# A nanobody against the PTS cellobiose-specific transporter subunit IIA

Target, the PTS system cellobiose-specific transporter subunit IIA from Bacillota: MTLIMYGGEAKSCAIEAIAAAKKQDFDRAQERLSQAQKTLLQAHHAQAEMLSKEAQGEKTELSLFMVHGQDHLMTSIAFVDLAKEIVDLHKKFDE

Starting nanobody, numbered sequentially along its chain: QVQLVESGGGLVQSGDSLRLSCTASGRTDNIDKYGWYRQAPGKRRELVADIRLFHPANYADSVKGRFTISRDNTKDTVYLQMNSLKPEDTAVYYCNAELIIKSDNYWGKGTQVTVSS

All structures and outcomes here are computed, and none is measured.

## CDR1 and CDR3

What follows from swapping the binder's D to E at position 32, in CDR1?

Prediction: The variant is a poorer predicted binder. D32 forms a salt bridge with target K84. Glutamate keeps the charge, yet no reliable pose emerges, so side-chain length may matter here.

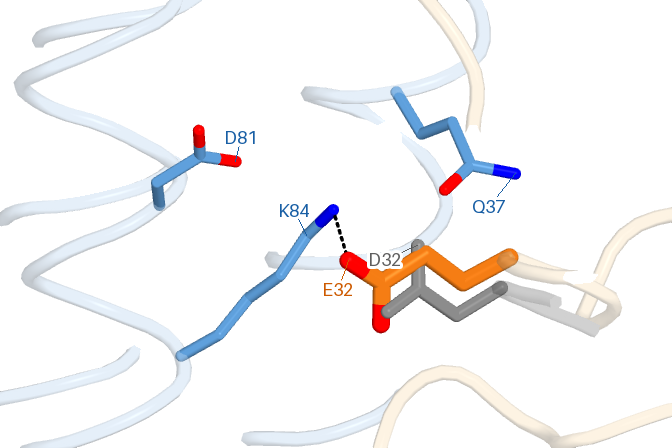
D to E at position 32 near target Q37, D81 and K84, with the old side chain gray, the new one orange and target residues blue. In every panel, a dashed line is a polar contact in that particular model; the text follows the consensus of the predictions, so the two can differ.

How does CDR3 take I to P at position 101 with S to L at position 103?

Prediction: The modelled interaction gets weaker. In the parent, the best design so far, I101 rests against target Q30, V87 and K91, and S103 hydrogen-bonds to K91. The variant's placement is uncertain. Proline constrains the backbone and leucine lacks a hydroxyl, so either could be responsible.

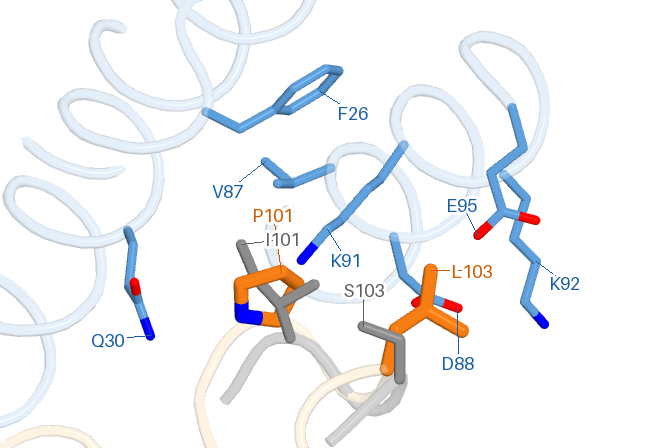
I to P at position 101 and S to L at position 103, near target Q30, V87 and K91.

What about I to N at position 100 with S to R at position 103?

Prediction: This is a predicted gain, and the variant becomes the parent. I100 lies against target L33, S34, Q37 and K84; N100 keeps L33 and K84 and hydrogen-bonds to the latter. R103 stretches along target D88, K91, K92 and E95, with a backbone hydrogen bond to D88 and a salt bridge to E95. Binder D29 and I101 add backbone hydrogen bonds to target Q37 and Q30. Both swaps plausibly suit this polar surface.

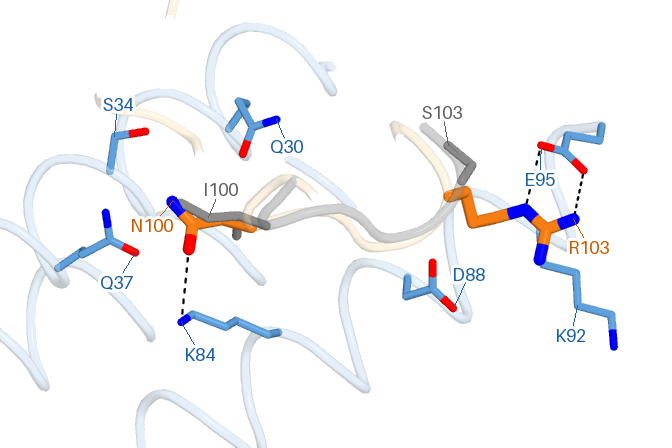
I to N at position 100 and S to R at position 103, near target K84, D88 and E95.

## CDR3 against target K84 and E95

What happens with N to I at position 100 and R to T at position 103?

Prediction: The result is a predicted loss. Isoleucine touches target L33, S34 and K84 but cannot hydrogen-bond through its side chain. The short, neutral threonine reaches only K91, giving up the E95 salt bridge. The backbone bonds just gained by binder D29 and I101 also disappear.

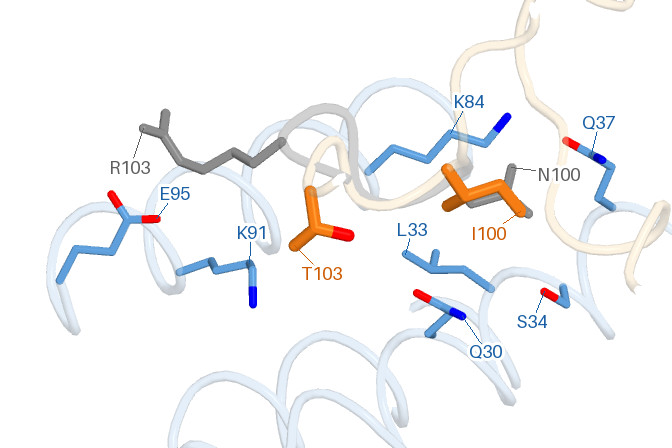
N to I at position 100 and R to T at position 103, near target K84, K91 and E95.

And N to I at position 100 with N to Q at position 105?

Prediction: The modelled interaction weakens. The hydrogen bond to target K84 goes, as do backbone bonds from binder D29, I101 and R103. Position 105 has no lasting target contact in either form, which points to the loss of N100 as the likelier cause.

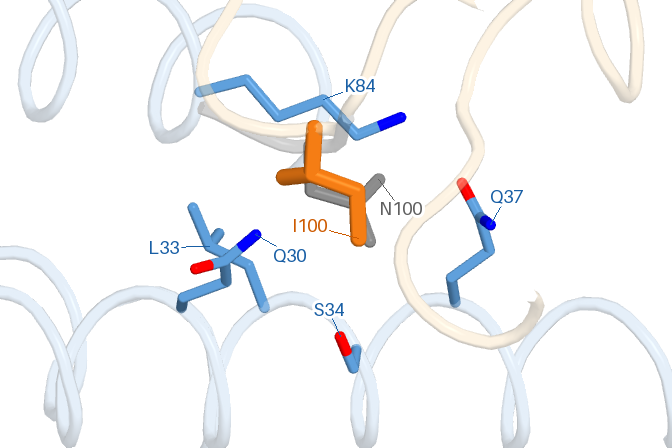
N to I at position 100, near target L33, S34 and K84.

## The loops facing target Q30 to H44

How does F to S at position 54, in CDR2, fare with N to D at position 100?

Prediction: It makes a far poorer predicted binder, with no dependable pose. F54 covers a largely hydrophobic patch of target L40, L41, H44 and I77, which serine is probably too small and polar to fill. Aspartate also puts a charge beside target L33, so the blame cannot be divided.

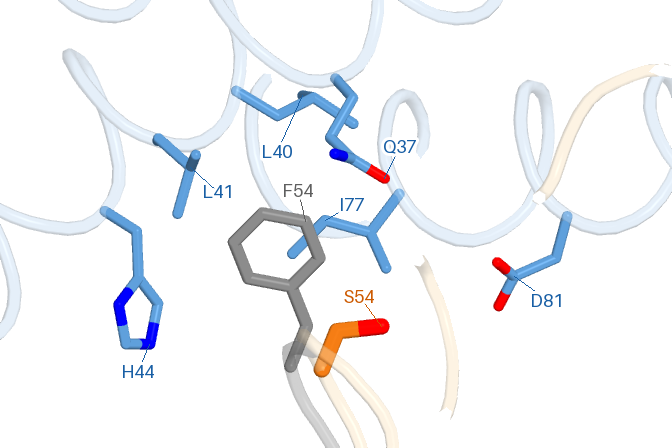
F to S at position 54, laid onto the parent's pose near target L40, L41, H44 and I77.

What comes of I to H at position 31 and H to K at position 55?

Prediction: The predicted loss is large. In the parent, the I31 backbone hydrogen-bonds to target Q37, and H55 to target D81. Lysine might seem a match for D81, but the variant cannot be placed with confidence, and the contacts do not show which swap is responsible.

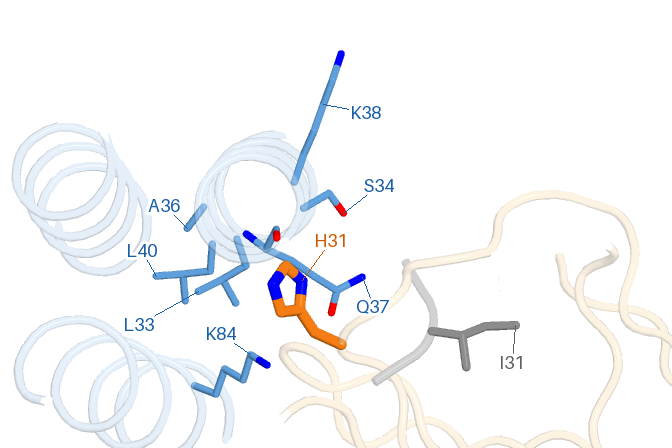
I to H at position 31, laid onto the parent's pose near target S34, Q37 and L40.

What does I to L at position 101 do alone?

Prediction: Predicted binding is about unchanged, and the parent stays. Leucine still touches target Q30, trades V87 for F26 and loses the backbone bond to Q30. Binder R103 gains a salt bridge with target D88 but sits near the like-charged K92. The gains and losses may simply cancel.

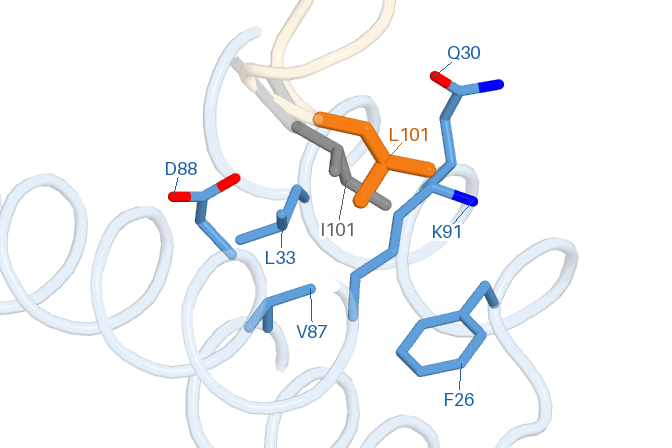
I to L at position 101, near target F26, Q30 and V87.

What if I to L at position 101 comes with L to S at position 99?

Prediction: The modelled interaction gets stronger, and both swaps carry forward. Since L101 alone is neutral, serine appears to make the difference, although position 99 only grazes target Q30 before and after. Binder N100 gives up its hydrogen bond to target K84 and bonds to Q30 and S34 instead. A smaller neighbour may let the loop settle differently.

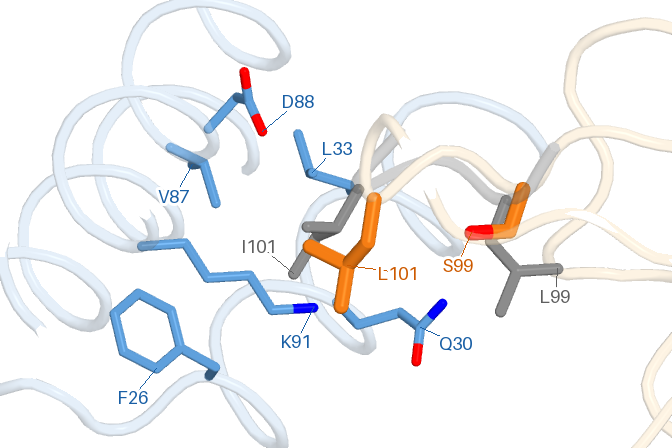
I to L at position 101 and L to S at position 99, near target Q30, L33 and V87.

## CDR2 and the contacts around target Q30

How do N to P at position 30, in CDR1, and F to L at position 54 perform?

Prediction: The modelled interaction is much weaker, and the pose is uncertain. N30 touches target Q30 and hydrogen-bonds to S34, while proline may distort the loop. Leucine is hydrophobic but lacks the broad ring that F54 lays across target L40, L41, H44 and I77. Either could matter.

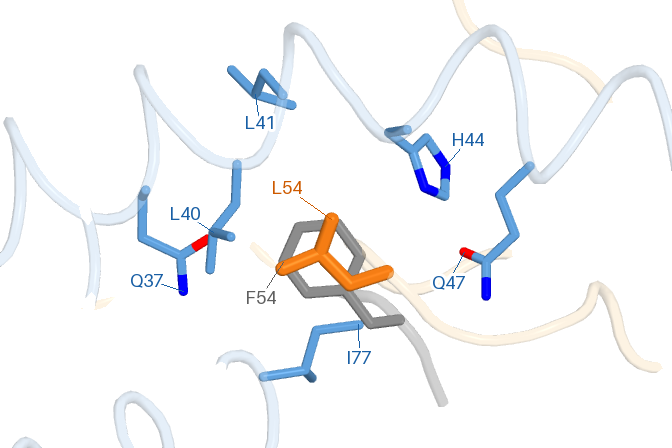
F to L at position 54, near target L40, L41, H44 and I77.

What is the effect of F to Y at position 54 with L to N at position 101?

Prediction: A large predicted loss follows, again without a trustworthy pose. Tyrosine brings a hydroxyl to the hydrophobic patch, and asparagine replaces the leucine resting on target Q30. Both add polarity where a nonpolar side chain makes contact, but neither is tested alone.

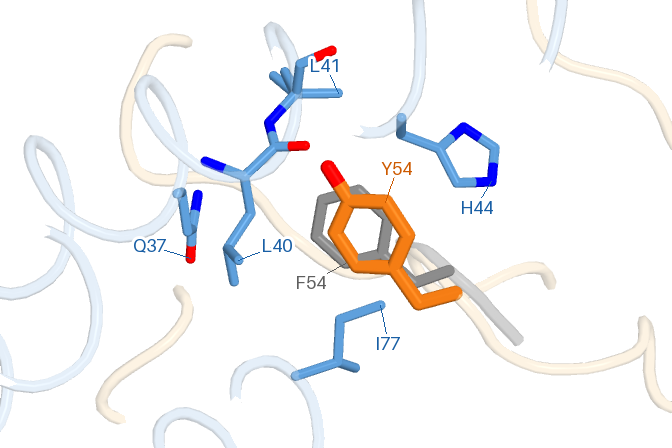
F to Y at position 54, laid onto the parent's pose near target L40, L41, H44 and I77.

What does N to I at position 30 bring?

Prediction: The variant is a better predicted binder and becomes the parent. Isoleucine keeps the contact with target Q30 but drops the hydrogen bond to S34. Binder D29 gains a hydrogen bond to S34 and S99 gains one to Q30, while N100 lets go of S34 and Q37. Position 30 seems to serve well by packing, with other residues supplying the polar bonds.

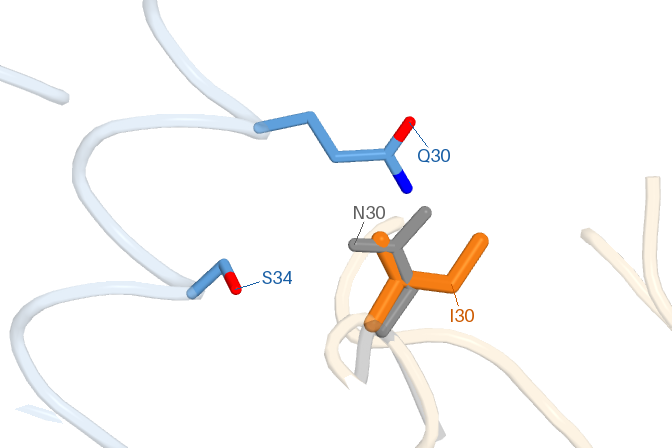
N to I at position 30, near target Q30 and S34.

## The target's charged residues, D81 to E95

How does this parent respond to N to I at position 100 and R to S at position 103?

Prediction: It becomes a much poorer predicted binder. Position 100 loses its hydrogen bond to target Q30. Serine bonds to K91 but cannot replace arginine's salt bridges with D88 and E95. Hydrogen bonds from binder D29 to Q37 and from S99 to Q30 also go, suggesting that these contacts support one another.

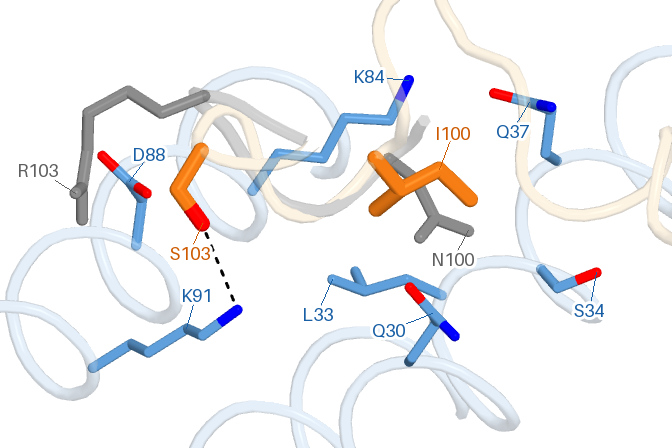
N to I at position 100 and R to S at position 103, near target Q30, D88 and K91.

What about R to S at position 52, in CDR2, with N to T at position 100?

Prediction: The modelled interaction weakens sharply, and no convincing pose remains. Serine lacks the charge behind R52's salt bridge with target D81, and threonine may be too short to bond to Q30 as N100 does. Their separate effects are unknown.

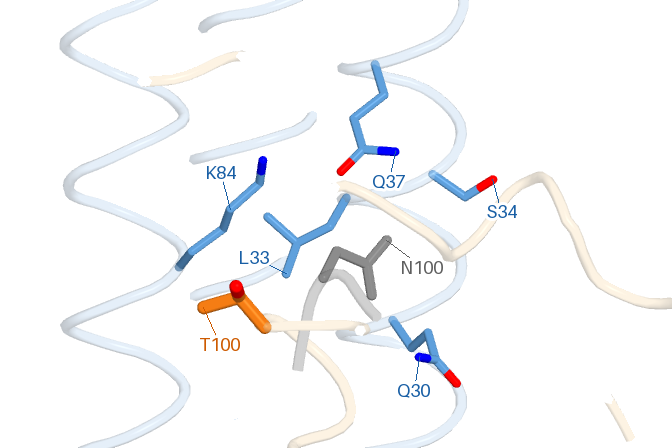
N to T at position 100, laid onto the parent's pose near target Q30, L33 and K84.

What happens with R to L at position 103 alone?

Prediction: This is a large predicted loss. Leucine still touches target K92 and removes the like-charge pairing there, but forfeits the salt bridges to D88 and E95. Hydrogen bonds from binder I31 and S99 also vanish, and a new salt bridge from binder D104 to target K91 does not compensate. This single swap shows arginine's value, probably through charge and reach.

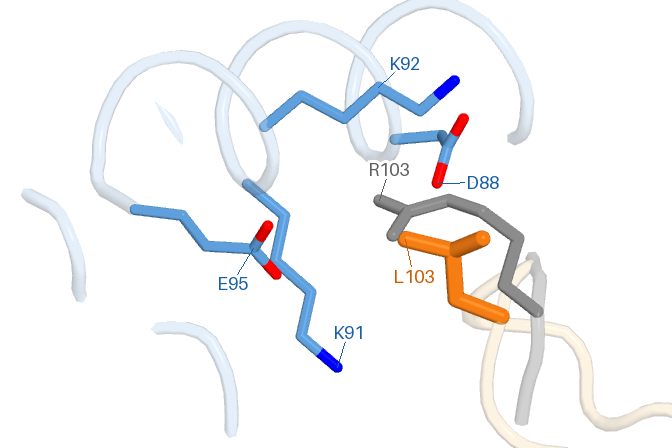
R to L at position 103, near target D88, K92 and E95.

How does I to E at position 31 fare with R to S at position 52?

Prediction: Predicted binding is far weaker, with no settled pose. Glutamate adds a charge where the I31 backbone meets target Q37, and serine again removes the charge that pairs with D81. Both variants lacking R52 fare badly, though each carries another swap.

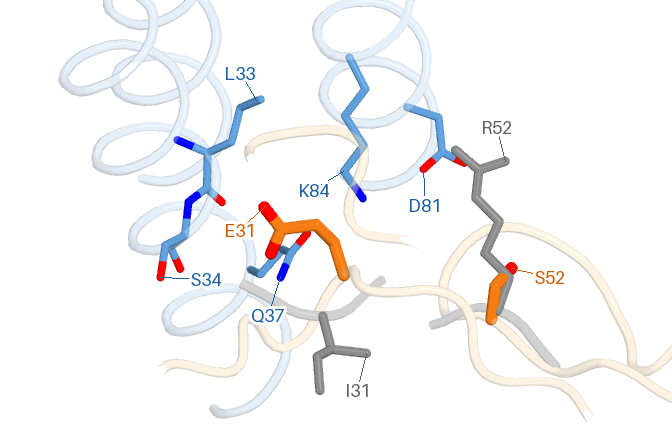
I to E at position 31 and R to S at position 52, laid onto the parent's pose near target Q37, D81 and K84.

## What this target wants

The best design carries I30, S99, N100, L101 and R103. It is a far better predicted binder than the start, and its interface is modelled with confidence.

Final sequence: QVQLVESGGGLVQSGDSLRLSCTASGRTDIIDKYGWYRQAPGKRRELVADIRLFHPANYADSVKGRFTISRDNTKDTVYLQMNSLKPEDTAVYYCNAESNLKRDNYWGKGTQVTVSS

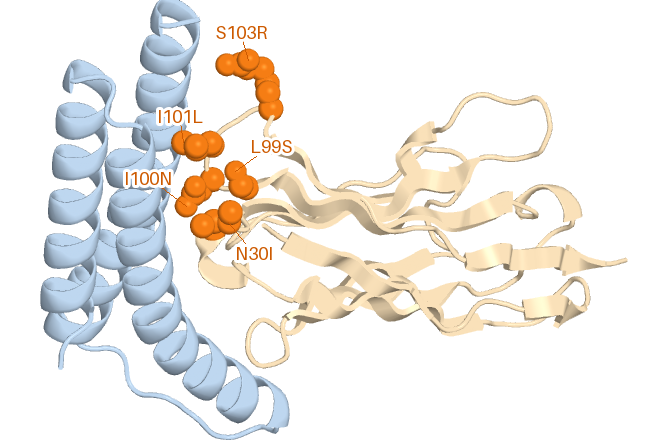
The final complex, with the target pale blue, the binder pale orange and side chains that differ from the start as orange spheres.

The predictions favor a binder that pairs with the target's charges: R103 with D88 and E95, D32 with K84, and R52 and H55 with D81. Binder K102 also meets target E85, though it is never varied. Around target Q30, they favor nonpolar packing from I30 and L101 (isoleucine does about as well at 101), with hydrogen bonds from the small, polar S99 and N100. The backbones of binder D29 and I31 hold target Q37, and F54 covers the patch of L40, L41, H44 and I77.

They argue most directly against leucine at 103, glutamate at 32 and probably isoleucine at 100. Proline at 30 or 101 and replacements at 31, 52, 54 or 55 also look unfavorable, although that evidence comes only from paired swaps.